# Mutating a minibinder against a Bacteroidota ester cyclase

Target, an ester cyclase from a Bacteroidota bacterium: MNKNEELVRNVFKVWETGNTEEIEQYTDSNFMEHTPDPAFKSDKKGIEYVKDLISTYREAFSNLKVDIKQVITNENKAVVYSTFKGKHTGMLNDIPPTNKEVSFDNIDIMEINNGKISGHWGIADNLNLMMQIGVLTEAELHPH

Starting minibinder, 64 residues: MTIEEIFEALEKLAEDSDLSPDAKEIIRLLLEVLKENKGRVNPKTLAKIAENAERYAEYRKKKR

The predicted pose of the binder on its target:
């Protein structure tokens, strides 16, 4: 396993453990999130943004697991295809707990400099997540 | 779809004038890494990445 793959796998372990102080080992002090979700509100930047994001997901979903399907790397980037799994037992932004089991895909692009993550772009399958917790229906996703 | 057809679809998506610059950038970055690793990318993984990128792009068109 190459170093860039080990790095990104270690980051996702923090999502499963909740030990967010460990993010500082893997994340550059100048880290930039390039695709902040407008529905996830945080005034924090850099490493503190990453900690806040992880804490938010762990408060919303109990037994959070990250099933990494493949990590694809070059010298300065990684693409991670994964499935997040858990149970919706806490607040997810303005959505109160529904107690539904969830499983949704994530695609993450990480920029890596000097052995640390310096940038992130992401795609979460939020529409599938919203269907699973009952906020959206199949009809609302595919209008006639 | 073949691997080549999936890459062609992603390339077309990256040039879609209806997408925001931010959405185009994500798809271009995906292509950069995936094309360098064409022989290593699991075909099922590539198909799933393309499906998610297409859903993301459709969502972003509705938000512009």
């Amino acid at each position: 396993m190459n170093k860039n793959e080990e790095l990104v796998r270690n980051v996702f372990k923090v999502w499963e453990t909740g030990n967010t102080e460990e993010i500082e080992q893997y994340t550059d002090s100048n880290f930039m999130e390039h695709t902040p979700d407008p529905a996830f509100k945080s005034d924090k930047k850099g490493i503190e943004y990453v900690k806040d994001l992880i804490s938010t997901y762990r408060e919303a979903f109990s037994n959070l697991k990250v099933d990494i399907k493949q990590v694809i790397t070059n010298e300065n980037k990684a693409v991670v295809y994964s499935t997040f799994k858990g149970k919706h037992t806490g607040m997810l932004n303005d959505i109160p707990p529904t107690n539904k089991e969830v499983s949704f895909d994530n695609i993450d692009i990480m920029e890596i400099n000097n052995g640390k993550i310096s940038g992130h772009w992401g795609i979460a399958d939020n529409l599938n997540l919203m269907m699973q917790i009952g906020v959206l229906t199949e009809a609302e996703l595919h209008p006639h | 779809m073949t691997i080549e057809e999936i890459f062609e679809a992603l390339e077309k998506l990256a040039e879609d004038s209806d997408l925001s610059p931010d959405a185009k950038e994500i798809i271009r970055l995906l292509l950069e890494v995936l094309k360098e690793n064409k022989g290593r990318v699991n075909p099922k993984t590539l198909a799933k990445i393309a499906e998610n990128a297409e859903r993301y792009a459709e969502y972003r068109k509705k938000k512009r």

The site centred on target strands carrying hydrophobic Ile72, Val79, Tyr81, Ile107, Ile109, Trp121 and Ile123, with polar Gln70, Asn74, Lys77, Asp105 and Asp125 nearby. The binder covered it with helices 2 and 3 and their connecting loop. All structures and binding changes here were predicted by computation, not observed. Mutations always refer to the binder.

## E25K, E36R, T45S

Binder Glu25 grazed target Trp121, while Glu36 and Thr45 hydrogen-bonded to target Asn74 and Gln70. Together, the mutations made predicted binding far worse. No reliable pose emerged, so the cause is uncertain, though two charge reversals on the helix facing target Lys77 may have been unfavorable.

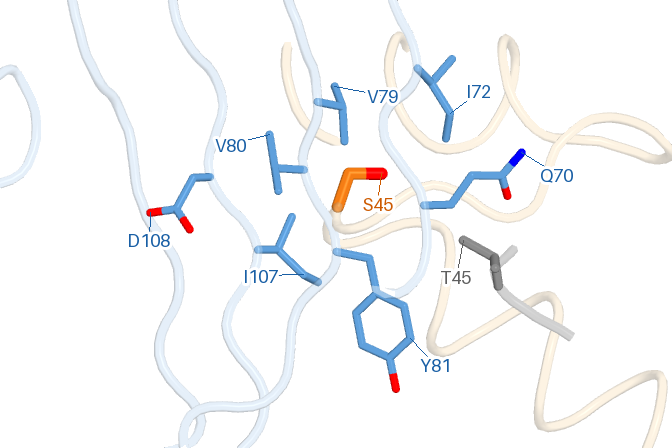
T45S laid onto the earlier pose near target Gln70 and Tyr81, with the old side chain gray, the new orange and target residues blue. In every panel, a dashed line is a polar contact in that particular model; the text follows the consensus of the predictions, so the two can differ.

## I26L, L29F, E32I, N37H

Along binder helix 2, Ile26 and Leu29 lay against target Trp121, Glu32 formed a salt bridge with target Lys77, and Asn37 hydrogen-bonded to the target's Thr73 backbone. With these mutations, affinity was expected to fall sharply. The complex could not be modelled confidently, leaving no contacts to explain why.

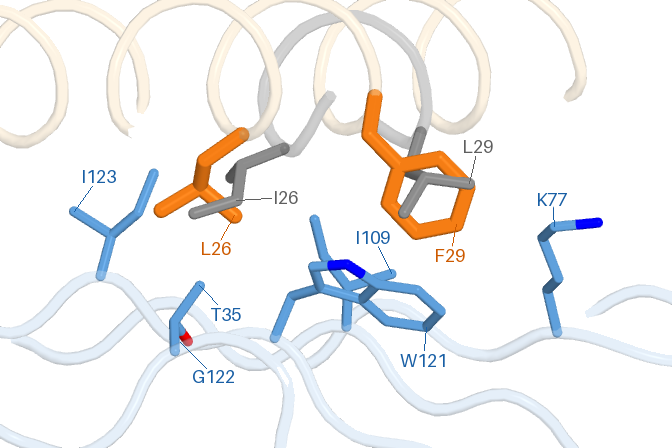
I26L and L29F near target Thr35, Lys77 and Trp121.

## I26N, E32Q

Binder Ile26 touched target Thr35, Trp121 and Ile123, and Glu32 paired with target Lys77. This variant was predicted to greatly underperform the starting design. Asn26 hydrogen-bonded to target Thr35 and the Gly122 backbone, but Gln32 made no lasting contact. The new bonds probably could not repay burying a polar amide and losing the salt bridge.

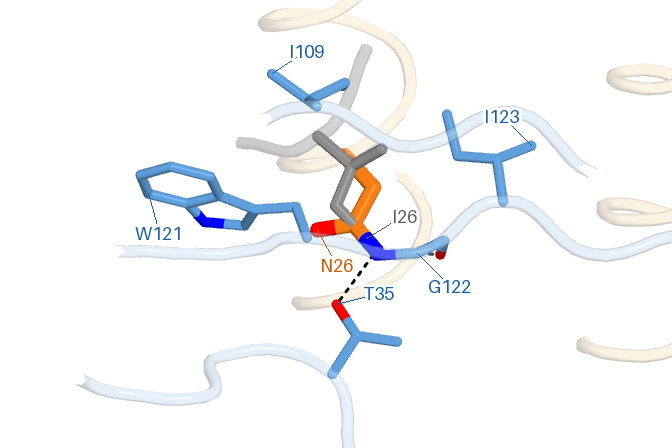
I26N near target Thr35, Trp121 and Gly122.

## L29V, L34F, N37S, R55E

Binder Leu29 touched target Lys77, Ile109 and Trp121, Leu34 and Asn37 met target Ile72, and Arg55 paired with target Asp125. When the mutations were introduced, modelled binding declined steeply. Val29 kept its partners and Phe34 added target Val79, but Ser37 lost the bond to target Thr73. Glu55 put negative charge beside target Asp125, a likely source of repulsion.

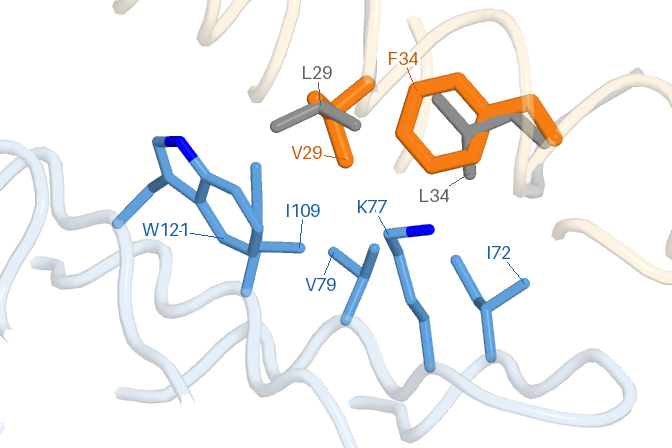
L29V and L34F near target Ile72, Val79 and Trp121.

## L29V, N42P

Binder Leu29 rested against target Lys77, Ile109 and Trp121, and the backbone of loop residue Asn42 hydrogen-bonded to target Gln70. Computationally, this variant bound better than the starting design, and both mutations were kept.

Val29 retained those neighbours, binder Glu25 gained a hydrogen bond to target Trp121, and the loop lost its backbone bonds to target Gln70. Proline may have stiffened the loop, but neither mutation was tested alone.

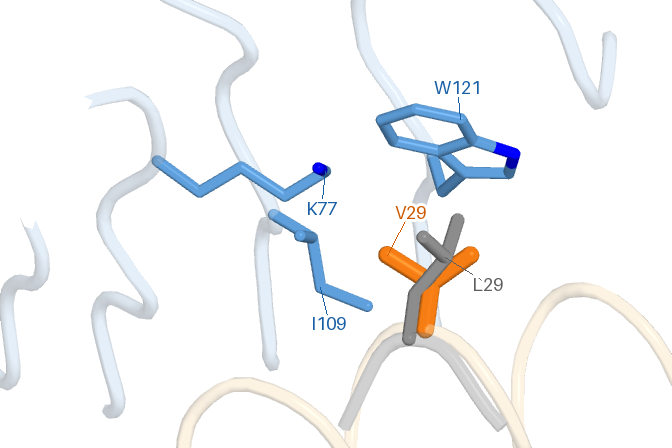
L29V near target Lys77, Ile109 and Trp121.

## I27K, E32N, A53M

Binder Ile27 and Ala53 lightly brushed target Ile123, and Glu32 paired with target Lys77. The mutations made predicted binding far worse than for the best design so far. There was no dependable pose. Losing the salt bridge or disturbing the packing between the binder's helices might have contributed.

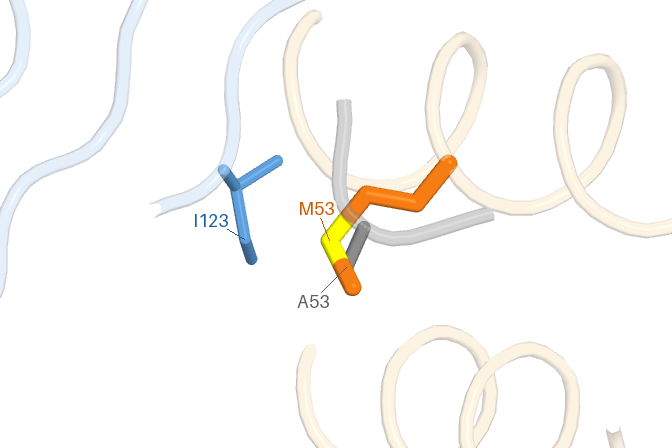
A53M laid onto the earlier pose near target Ile123.

## I27V, E36L, Y59F, K63L

Binder Ile27 grazed target Ile123, Glu36 hydrogen-bonded to target Asn74, Tyr59 touched target Asn126 and Leu127, and Lys63 had no regular partner. With these mutations, affinity was expected to drop greatly. Phe59 and Leu63 reached target Pro38, but hydrogen bonds to target Asn74 and Thr73 disappeared, perhaps outweighing that gain.

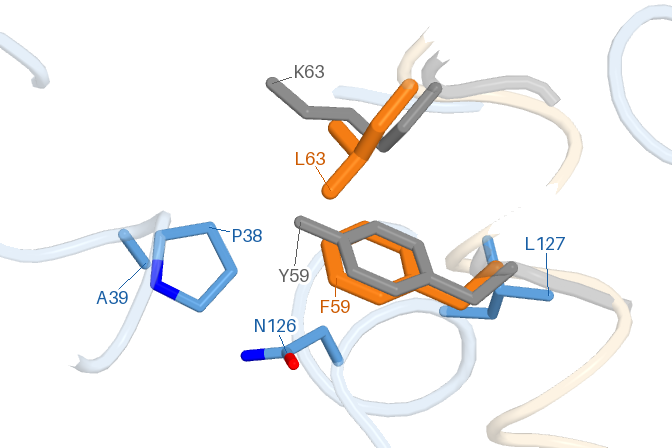
Y59F and K63L near target Pro38, Asn126 and Leu127.

## I26A, V41I, Y56F

Binder Ile26 touched target Thr35, Trp121 and Ile123, Val41 met target Ile72, and Tyr56 met target Ile123. This variant was predicted to outbind the best design so far, and all three mutations were carried forward.

Ile41 and Phe56 kept their partners. Ala26 stayed against target Trp121 and Ile123, which gained packing from binder Glu25 and Leu30, respectively. The smaller side chain may have let helix 2 settle closer, although its effect was not isolated.

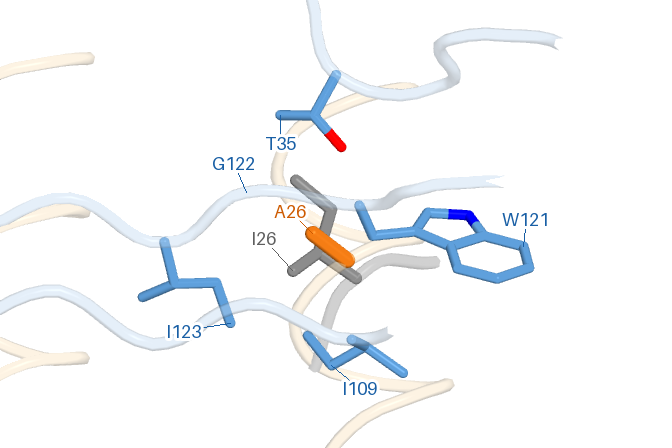
I26A near target Thr35, Trp121 and Ile123.

## E25R, L34Y, E36M, F56N

Binder Glu25 and Glu36 hydrogen-bonded to target Trp121 and Asn74, Leu34 grazed target Ile72, and Phe56 covered target Ile123. When these mutations were introduced, predicted binding declined sharply. No trustworthy pose was found, but removing both glutamates and an aromatic contact was plausibly costly.

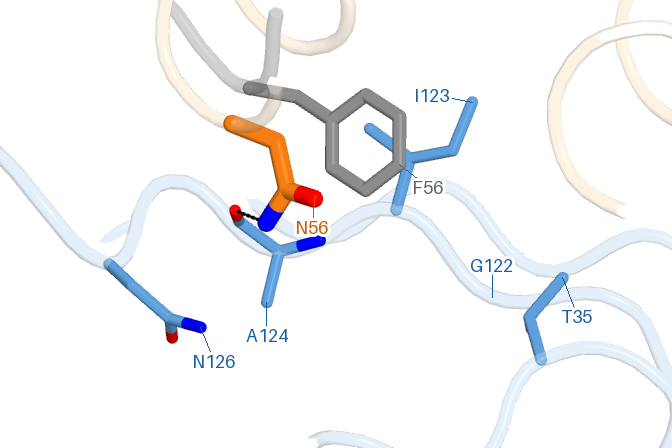
F56N near target Thr35, Ile123 and Ala124.

## A50L, N52T, R55N, K63Q

On binder helix 3, Ala50 had no regular partner, Asn52 met target Ile107 and the Ile123 backbone, Arg55 paired with target Asp125, and Lys63 brushed target Pro38. Computationally, this variant bound better than the best design so far and replaced it.

Thr52 lay against target Asp105 and Ile107, Asn55 hydrogen-bonded to target Asp125, and Gln63 bonded to target Asp37 while touching Pro38. Leu50 stayed off the interface. Neutral polar groups seemingly suited this acidic edge, though no single mutation can be credited.

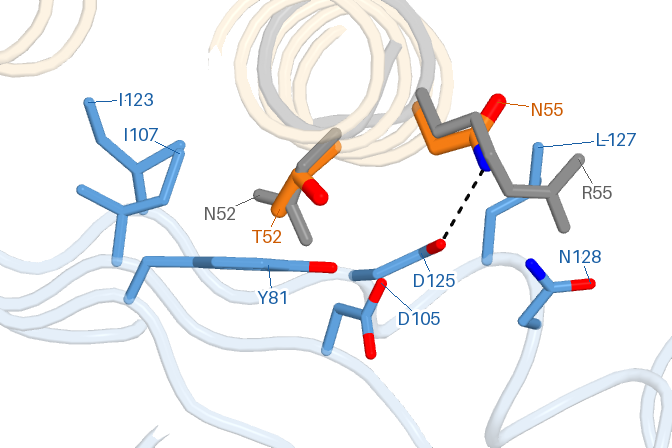
N52T and R55N near target Asp105, Ile107 and Asp125.

## K48R, R60Q

Binder Lys48 leaned on target Tyr81, while Arg60 hydrogen-bonded to the target's Pro36 backbone and touched Pro38. The mutations made little difference to predicted binding and were not kept. Arg48 preserved its contact and Gln60 lost both, suggesting that those of Arg60 were dispensable.

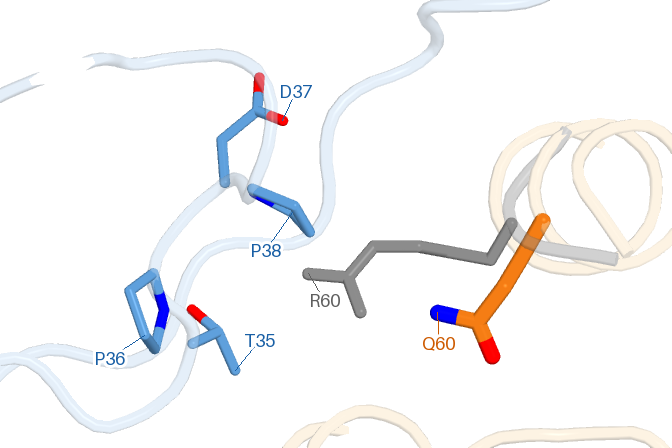
R60Q near target Pro36, Asp37 and Pro38.

## L30Y, E36L, K62E

Binder Leu30 sat among target Val79, Ile107, Ile109 and Ile123, while Glu36 and Lys62 hydrogen-bonded to target Asn74 and the Glu140 backbone. With these mutations, affinity was expected to decrease greatly. Tyr30 kept the same neighbours, but both bonds and the salt bridge to target Lys77 were lost. The larger ring may have lifted helix 2.

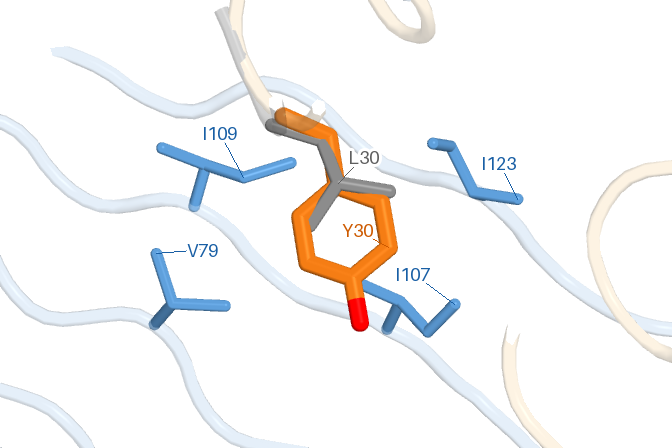
L30Y near target Val79, Ile107, Ile109 and Ile123.

## T45D, K48G, Y59I

Binder Thr45 hydrogen-bonded to target Gln70, Lys48 touched target Tyr81, and Tyr59 spanned target Asn126, Leu127, Met130 and Leu136. This variant was predicted to roughly match the best design so far, which was retained. Asp45 kept the bond and added target Tyr81, possibly offsetting the reduced contact from Gly48 and Ile59.

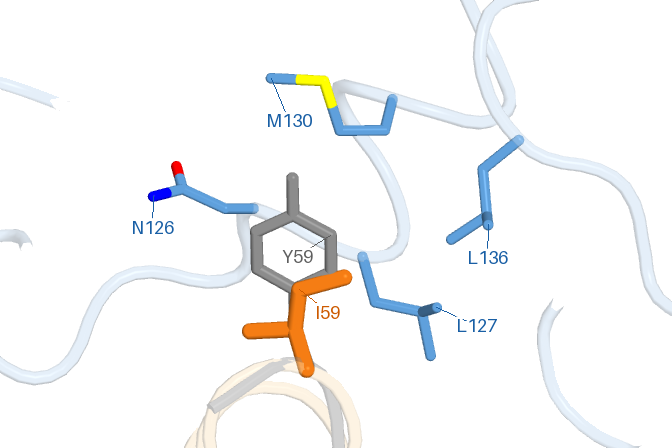
Y59I near target Asn126, Leu127, Met130 and Leu136.

## D22N, V29I, Y59F, K62R

Binder Asp22 skimmed the loop around target Thr35, Val29 touched target Lys77, Ile109 and Trp121, and Tyr59 and Lys62 shared target Leu136. When the mutations were introduced, modelled binding held about steady, and none was kept. Asn22, Ile29 and Phe59 preserved their contacts, and Arg62 shifted to target Leu141. These conservative changes probably left the fit similar.

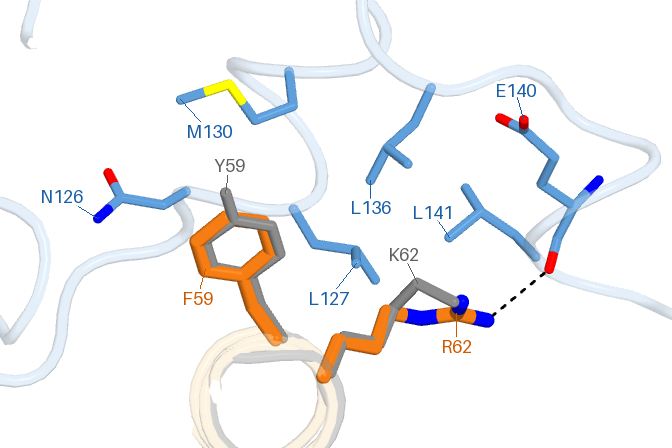
Y59F and K62R near target Met130, Leu136, Glu140 and Leu141.

## E25M, A26M, E58V, Y59K

Binder Glu25 and Ala26 met target Trp121, Glu58 touched target Leu127, and Tyr59 covered the patch around target Met130. Computationally, this variant bound far less favorably than the best design so far.

Met25 lost the hydrogen bond to target Trp121, Val58 disengaged, and Lys59 kept only target Leu127. Met26 reached target Ile109 while binder Val29 and Leu30 lost contacts, suggesting crowding beneath helix 2.

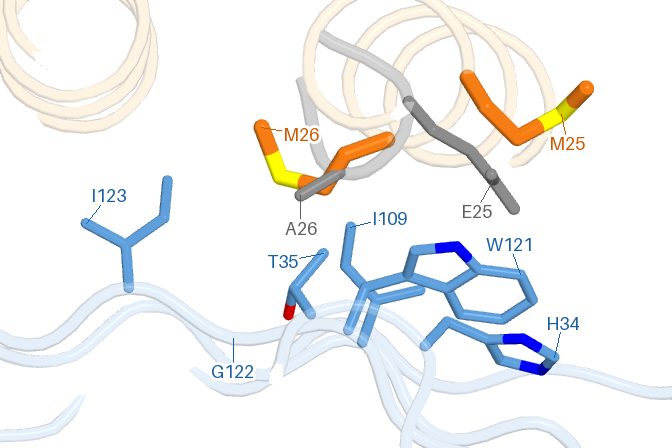
A26M and E25M near target Thr35, Ile109 and Trp121.

## L30Y, E36D, T45E

Binder Leu30 occupied the hydrophobic centre, and Glu36 and Thr45 hydrogen-bonded to target Asn74 and Gln70. The mutations made predicted binding worse. Tyr30 kept its neighbours and Glu45 touched target Tyr81, but both hydrogen bonds vanished, as did the salt bridge to target Lys77. Tyrosine may have been too bulky and aspartate too short.

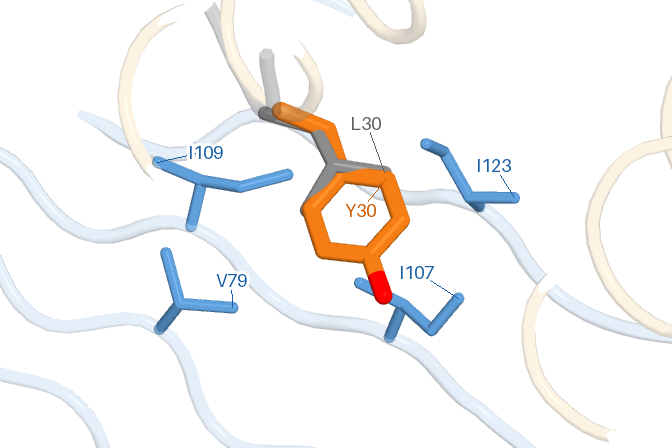
L30Y among target Val79, Ile107, Ile109 and Ile123.

## K48G, R60D

Binder Lys48 touched target Tyr81, and Arg60 met target Pro36 and Pro38. With these mutations, affinity was expected to fall steeply. The binder adopted a different pose, with Gly48 grazing target Ile123 and Asp60 lacking a partner. Glycine and aspartate are both poor helix formers, so together they may have weakened helix 3.

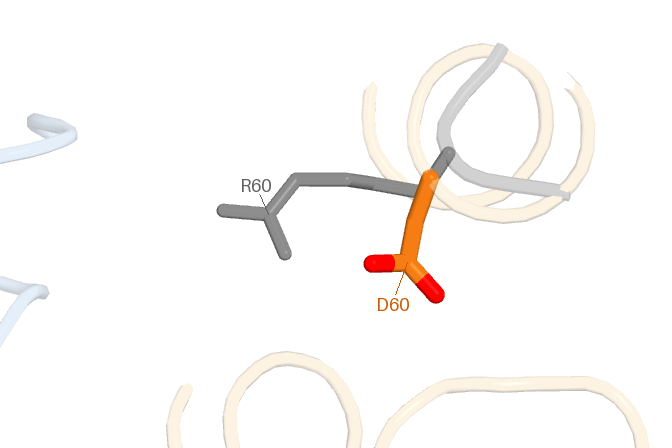
R60D with the old binder laid onto the new pose and no target residue close enough to draw.

## K48G, N55R, R60E, K62L

Binder Lys48 touched target Tyr81, while Asn55, Arg60 and Lys62 hydrogen-bonded to target Asp125 and the Pro36 and Glu140 backbones, respectively. This variant was predicted to roughly match the best design so far and was not adopted. Arg55 formed a salt bridge with target Asp125, perhaps compensating for contacts lost at the other three positions. Glutamate at binder position 60 may also have suited the helix better than aspartate.

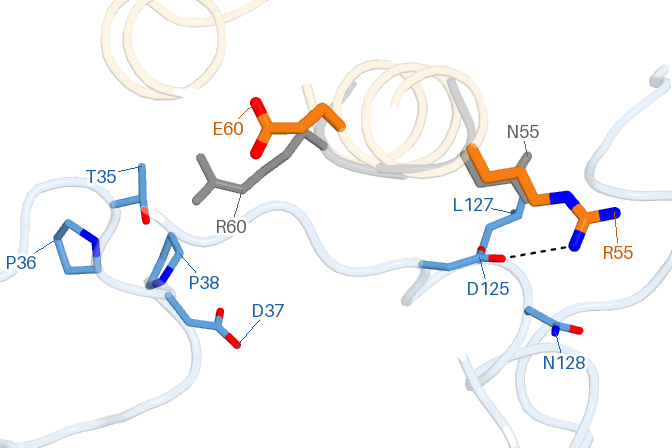
N55R and R60E near target Pro36, Pro38, Asp125 and Leu127.

## The final design

The best design overall carried I26A, L29V, V41I, N42P, A50L, N52T, R55N, Y56F and K63Q. It was predicted to bind far better than the starting design, with a confidently modelled interface.

Final sequence: MTIEEIFEALEKLAEDSDLSPDAKEAIRVLLEVLKENKGRIPPKTLAKILETAENFAEYRKKQR

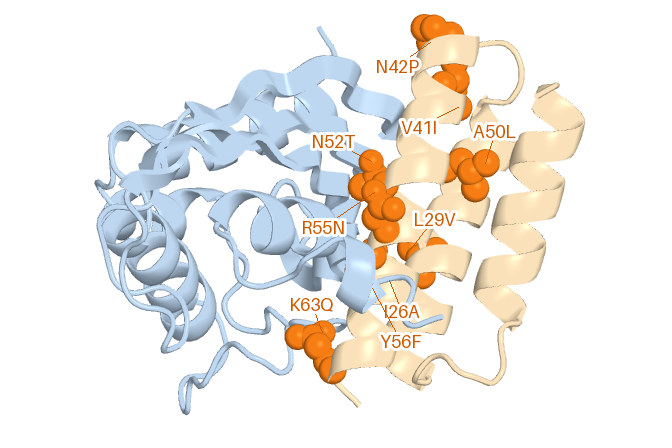
The whole final complex, with the target pale blue, the binder pale orange and side chains that differ from the start as orange spheres.

## What this target wants from a binder

The predictions favored compact hydrophobic side chains over the target's strands: binder Ala26 and Val29 against target Trp121, Leu30 and Ile49 against target Ile107, and Val33 and Ile41 against target Ile72. Aromatic Phe56 and Tyr59 covered target Ile123 and the Leu127 region.

Around that core, they favored polar partners: binder Glu25, Glu32, Glu36 and Asn37 for target Trp121, Lys77, Asn74 and the Thr73 backbone, respectively. On helix 3, they favored Thr or Asp at 45 for target Gln70, Asn or Arg at 55 for target Asp125, and Gln63 for target Asp37. Binder positions 48, 60 and 62 tolerated several substitutions.

The predictions argued against replacing those three binder glutamates, and against Met or Asn at 26, Tyr at 30, Glu at 55, and Gly48 combined with Asp60. Because mutations always came in groups, these preferences for single positions remain inferences.